# Designing a minibinder for a Campylobacterales WGR domain-containing protein

The target is a WGR domain-containing protein from Campylobacterales.

Target sequence: MKTTLKRTVNGKERYYVLELIGNLFNEYLVIRTYGAYTNSKPTRVISEMYPTLIKAKEAMETILHEKQKRGYAYAQQ

Starting binder: NKKKKIKQFFRFLEQVINPLEKQIKNGKNSEKEVLSMIILARRLIRKGKDIIRKLGLAPEFDKVIKTLDSKVKKYLSRFEKKYLKNLAENQ

Computed backbone of the complex, before any changes:
Amino acid sequence: MKTTLKRTVNGKERYYVLELIGNLFNEYLVIRTYGAYTNSKPTRVISEMYPTLIKAKEAMETILHEKQKRGYAYAQQ
Amino acid sequence: NKKKKIKQFFRFLEQVINPLEKQIKNGKNSEKEVLSMIILARRLIRKGKDIIRKLGLAPEFDKVIKTLDSKVKKYLSRFEKKYLKNLAENQ
């Protein structure tokens, strides 16, 4: 599950990518990658592990809500 | 399929390991956050070695997991030198 958010700050477009991946041990990783499209590398990559899919989805929903309040919008919608 | 699940596991493990070098060196993450990810990486390598052996996939995936294991050992050593040096100087 991967979601890309975008916003424009001072004429520069920024991205915020959220990805949820699981493994064969039913562990879940939420990966947050963000930066400016003008830069070759992201400003930050943050990974957090969750013991259940429900907890990982709740974390992603919280992050998505907070970013949208700050002016991020879904890419291609 | 066993092979597809193992490949998915390595992608998961790489996402844990790959950010660590920057996080240790100049990252904005706390020491506790970095340490917890290193501990997670070590645990996942142990589980990965075990499941690869049990499934008879060791010849195919042994080099990959050994490479990742070597990276994690290196990053743990760098983290410990940085953290333990600071503690020793404060005592």

All structures here, and all judgments of whether a mutation helps, harms or preserves binding, are computed rather than measured.

## K28G

The binder's Lys28, in a loop, makes a backbone hydrogen bond to target Arg44. Does K28G improve affinity?

No, predicted affinity is about steady. Glycine keeps the bond, which needs no side chain at this position. The starting binder remains the parent sequence, the best so far and the basis for the next candidate.

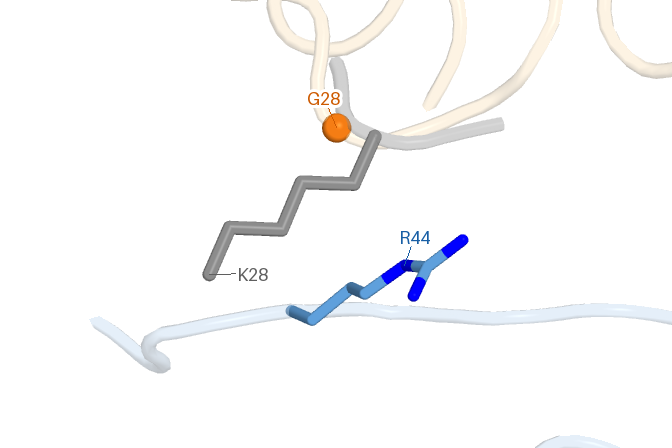
K28G beside target Arg44, with the old side chain gray, the new one orange and target residues blue. Each close-up shows one of several predicted models, with close polar atoms joined by dashes; the description keeps to bonds found in a majority of the models.

## L44F

Leu44, in the binder's second helix, grazes target Asn23 and Glu27. What would you anticipate from L44F?

A large decline in predicted binding, and the mutation is dropped. No reliable bound arrangement emerges, so contacts cannot explain the loss, though the ring may be too bulky here.

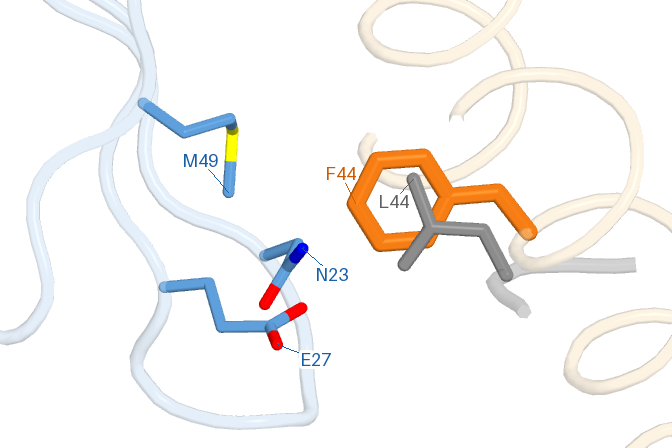
L44F near target Asn23, Glu27 and Met49.

## P19Y

Pro19, in the binder's first helix, rests against target Val45. Which binds more tightly, the P19Y candidate or the parent sequence?

The parent sequence, by a wide predicted margin, so it stays. The candidate cannot be placed on the target with confidence. Perhaps tyrosine is too large to sit between the helix and the target's strand.

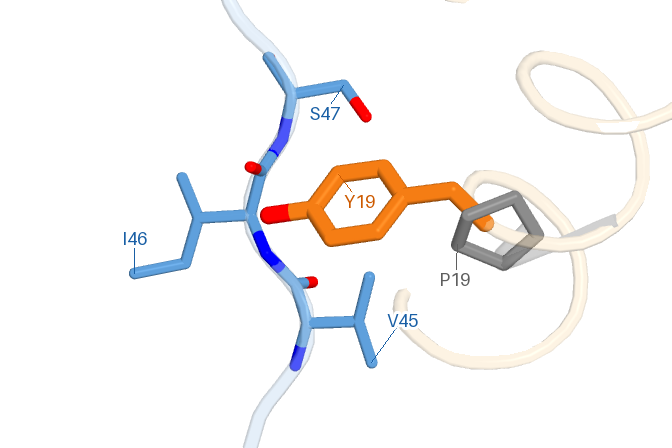
P19Y laid onto the parent sequence's pose, near target Val45, Ile46 and Ser47.

## L44Y

Binder Leu44 only brushes target Asn23 and Glu27. Which way does binding move with L44Y?

Sharply downward in the prediction, and leucine stays. The model finds no dependable complex. As with phenylalanine, size is a plausible cause, and adding a hydroxyl offers no rescue.

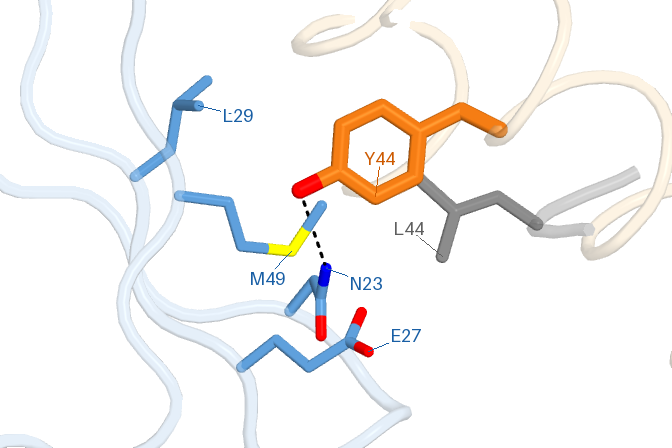
L44Y near target Asn23, Glu27, Leu29 and Met49.

## Q15F and L44M

The binder's Gln15, in the first helix, lies against target Ile21 and Ile31 and has a backbone hydrogen bond to target Ser47. Binder Leu44 skims target Asn23 and Glu27. What's the verdict on Q15F with L44M?

Unfavourable, with much weaker predicted binding, and both are discarded. There is no trustworthy bound structure to inspect, and either mutation could be responsible.

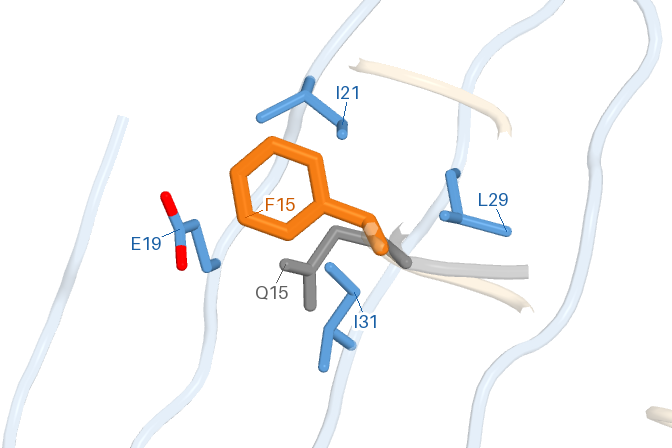
Q15F near target Glu19, Ile21, Leu29 and Ile31.

## Q15R

Binder Gln15 contacts target Ile21, Ile31 and Ser47. Q15R: keep or toss?

Keep, since predicted binding improves, and this candidate becomes the parent sequence. Arginine still covers both isoleucines and adds a salt bridge to target Glu19. Its long hydrocarbon stem and charged tip probably suit a greasy patch bordered by an acid. Binder Phe12 also reaches target Met49, although the hydrogen bonds to target Ser47 and Gly22 are lost.

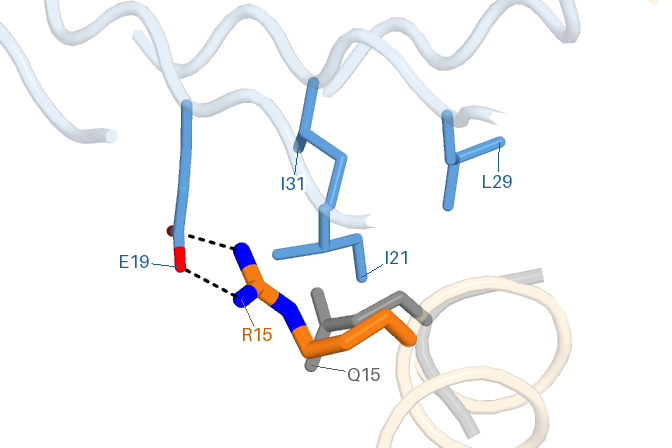
Q15R near target Glu19, Ile21, Leu29 and Ile31.

## P19V and N26S

In the binder's first helix, Pro19 sits on target Val45 and Asn26 just reaches target Thr43. Could you tell whether P19V with N26S improves affinity?

Yes, predicted affinity improves greatly, and both join the parent sequence. Binder Val19 contacts target Ile31 as well as Val45, while binder Ser26 has no lasting contact. Binder Phe9 gains target Asn23, and binder Lys22 gains target Val45.

Valine plausibly fits a hydrophobic spot too small for tyrosine, and removing proline may steady the helix. Neither mutation is tested alone, however, so the credit belongs to the pair.

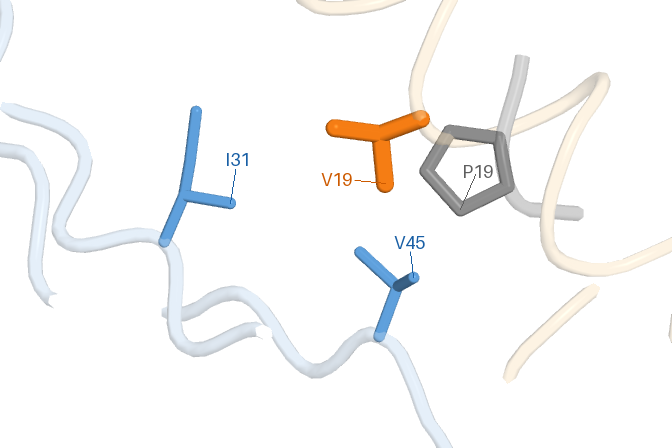
P19V near target Ile31 and Val45.

## S77K

Ser77, in the binder's third helix, has no persistent contact with the target. What would you expect of S77K?

Essentially no change in predicted binding, and serine stays. Lysine finds no steady partner either, presumably because the position lies away from the interface.

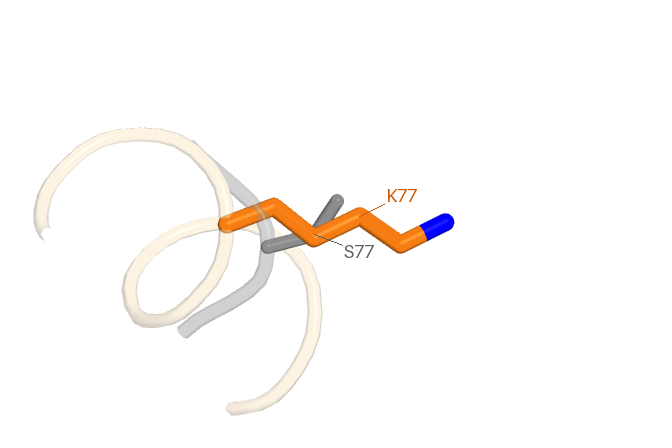
S77K, with no target residue close enough to draw.

## R15S and L40F

Binder Arg15 pairs with target Glu19 and covers target Ile21 and Ile31. Leu40, in the binder's second helix, leans on target Met49. Which binds more tightly, the candidate with R15S and L40F or the parent sequence?

The parent sequence is predicted to bind far more tightly and is retained. Serine loses the salt bridge and scarcely reaches target Ile21. Binder Phe40 still touches target Met49, but binder Phe12 no longer does. Losing arginine's reach is a likely cost, though the new ring may contribute.

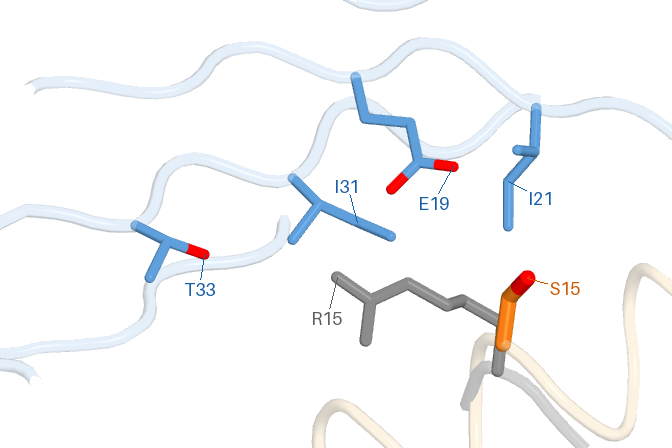
R15S near target Glu19, Ile21, Ile31 and Thr33.

## K5D and L44F

Lys5, in the binder's first helix, lightly touches target Leu24, as binder Leu44 does target Asn23 and Glu27. Which direction does binding take with K5D and L44F?

Steeply downward, by prediction, so neither is kept. Yet aspartate settles against target Leu24, and phenylalanine against target Glu27 and Met49. These closer contacts do not explain the decline. L44F is suspect given its earlier result, but K5D's share is unknown.

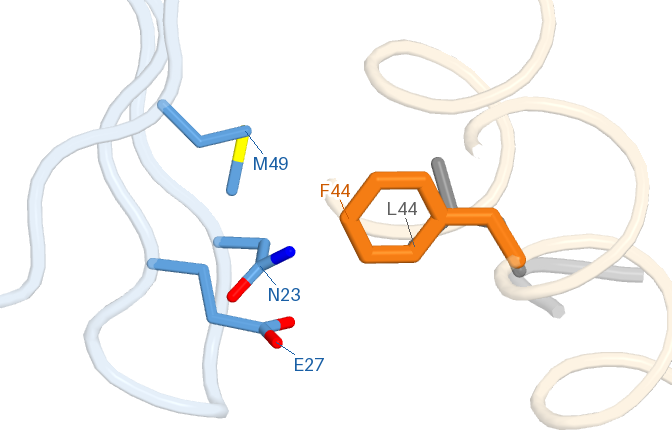
L44F beside target Asn23, Glu27 and Met49.

## F12V and R15Q

Phe12, in the binder's first helix, nestles among target Ile21, Gly22, Asn23, Leu29 and Met49. Binder Arg15 engages target Glu19, Ile21 and Ile31. What's the verdict on F12V with R15Q?

Unfavourable: modelled binding is much weaker, and the parent sequence stands. No convincing complex forms. The pair undoes a helpful mutation and shrinks a central side chain, so both changes may matter.

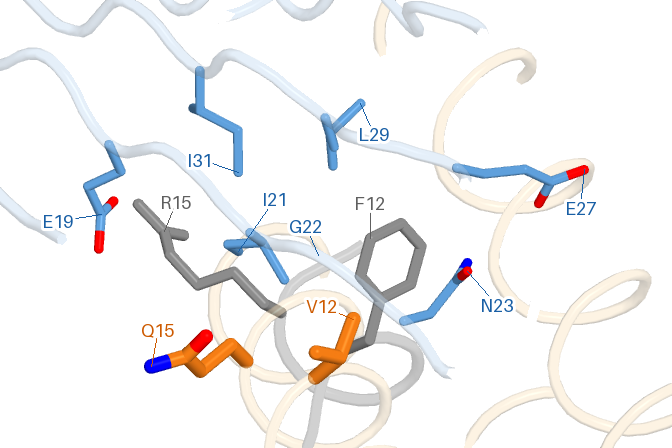
F12V and R15Q near target Glu19, Ile21, Gly22, Asn23, Glu27, Leu29 and Ile31.

## L44R

Binder Leu44 makes only glancing contact with target Asn23 and Glu27. L44R: keep or toss?

Toss, as predicted binding worsens. Arginine forms a salt bridge with target Glu27 and touches target Met49, but contacts along the first helix shift. Despite some gains there, binder Phe9 loses target Asn23 and Leu24, and binder Phe12 loses target Met49. Like the aromatic rings, a long side chain here may disturb how its neighbours sit.

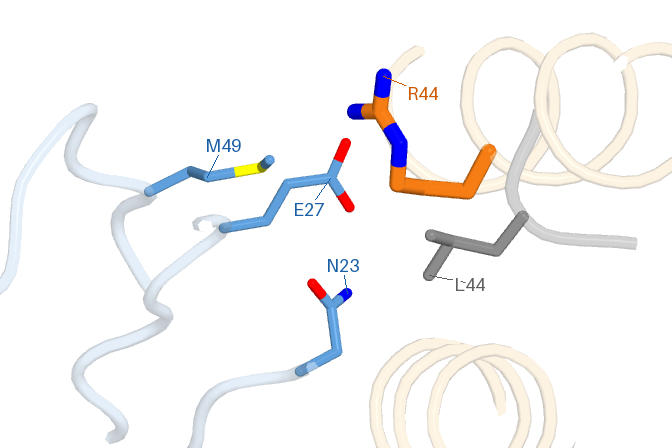
L44R near target Asn23, Glu27 and Met49.

## K28G

In the current parent sequence, the binder's loop residue Lys28 just brushes target Thr43. Does K28G improve affinity in this setting?

Yes, predicted affinity improves, and the mutation is carried forward. Glycine only skims target Thr43 and Arg44, but binder Ser26 now meets target Pro42, while binder Lys22 leaves target Val45. Glycine's flexibility may let the loop settle differently. Since K28G is neutral in the starting binder, its benefit seems to depend on the mutations adopted since.

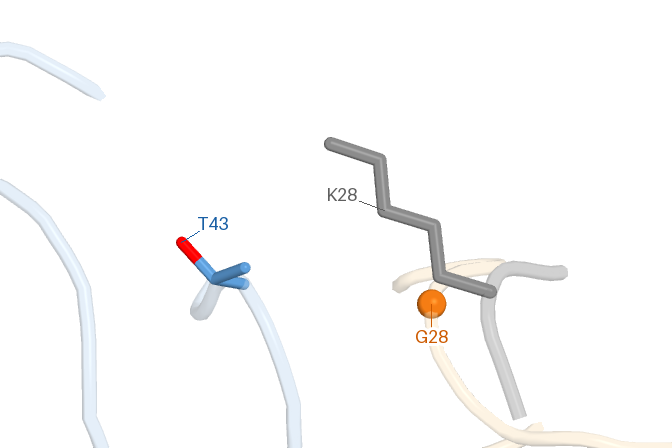
K28G beside target Thr43.

## K25E and M37A

The binder's Lys25, in the first helix, grazes target Lys41, and its Met37, in the second, grazes target Ser47. What would you anticipate from K25E with M37A?

A decline in computed binding, so both are set aside. Glutamate lies against target Lys41, while alanine has no stable contact. Binder Phe9 loses target Asn23, and binder Arg15 fits less closely against target Glu19. Methionine may have a supporting role, but this candidate cannot separate the two effects.

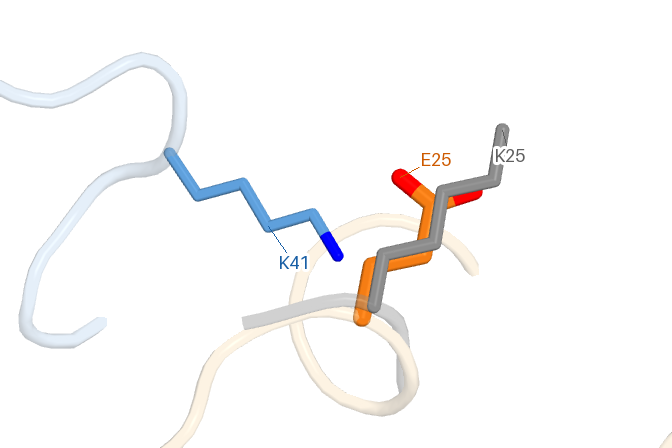
K25E beside target Lys41.

## L87A

Leu87, in the binder's third helix, makes no sustained target contact. Which binds more tightly, the L87A candidate or the parent sequence?

Neither; they look about equivalent in the prediction, and leucine stays. Alanine likewise has no steady contact, probably being too distant to matter.

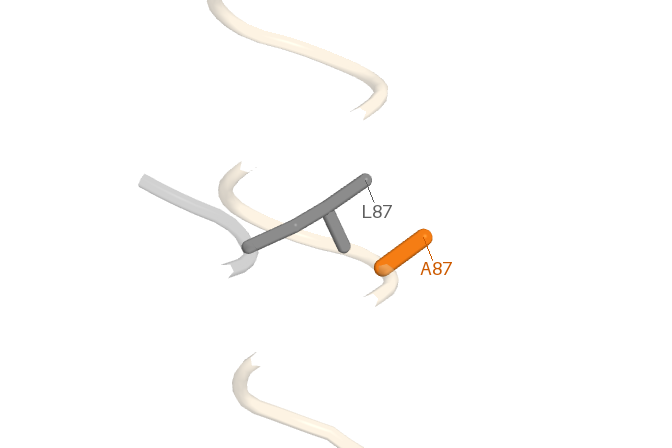
L87A, with no target residue near enough to draw.

## K25E

Binder Lys25 is in faint contact with target Lys41. Which way does binding move with K25E alone?

Nowhere much: predicted binding stays flat, and the parent sequence is unchanged. Glutamate hardly reaches target Lys41, so the opposite charges apparently bring little. This points to M37A, alone or in combination, as the cause of the earlier pair's decline.

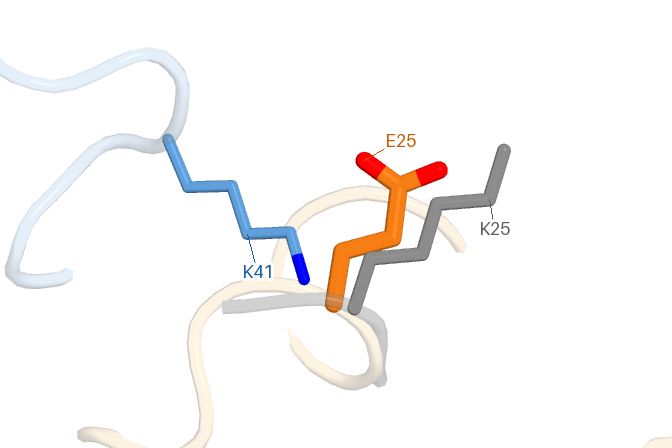
K25E near target Lys41.

## F12M

Binder Phe12 contacts target Ile21, Gly22, Asn23, Glu27, Leu29 and Met49. What's the verdict on F12M?

Unfavourable, with weaker predicted binding, so phenylalanine stays. Methionine reaches the same residues, but a flexible chain probably fills the site less well than a broad, rigid ring. Nearby, binder Gln8 trades its hydrogen bond to target Gly22 for contact with target Leu24, and binder Phe9 loses target Asn23.

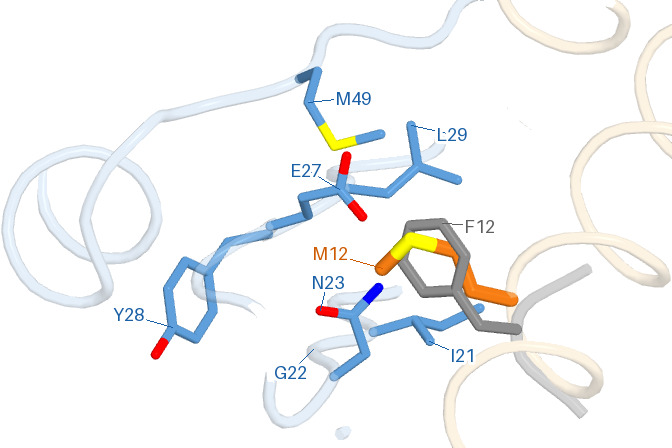
F12M near target Ile21, Gly22, Asn23, Glu27, Tyr28, Leu29 and Met49.

## The resulting design

The best design overall carries Q15R, P19V, N26S and K28G. It is predicted to bind far better than the starting binder, with a confidently modelled interface.

Final binder: NKKKKIKQFFRFLERVINVLEKQIKSGGNSEKEVLSMIILARRLIRKGKDIIRKLGLAPEFDKVIKTLDSKVKKYLSRFEKKYLKNLAENQ

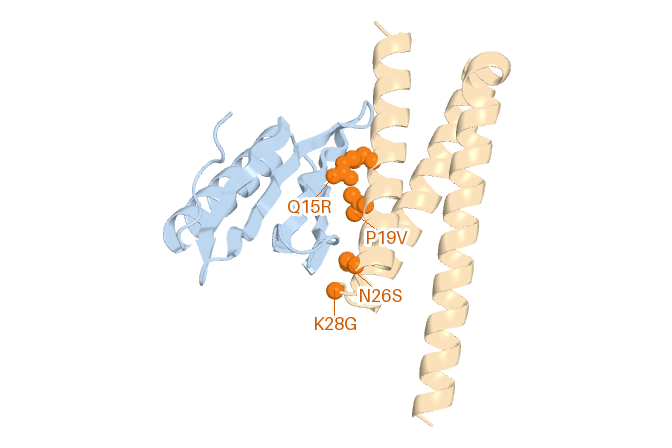
The whole final complex, with the target pale blue, the binder pale orange and side chains that differ from the start as orange spheres.

## What does this target want from a binder?

The predictions favor a first helix that lays hydrophobic side chains across the target's strands. Binder position 12 prefers phenylalanine's ring, over target Ile21, Leu29 and Met49. Position 15 prefers arginine, which spans target Ile21 and Ile31 and pairs with target Glu19. Compact valine at binder position 19 does well together with serine at 26, and in that background glycine is favored at 28.

Other contacts surround this core in the model, though none is tested in isolation. Binder Phe9 and Ile51 cover target Phe25, and binder Leu40 meets target Met49. Binder Arg43 and Lys47 pair with target Glu27, and binder Glu33 with target Arg44, while binder Gln23 and Asn29 hydrogen-bond to the backbone of target Val45.

In the binder, the predictions argue against aromatic rings or arginine at 44, tyrosine at 19, smaller side chains at 12 or 15, and probably alanine at 37. An added contact or salt bridge is not enough to make a mutation worthwhile, particularly if it unsettles the first helix.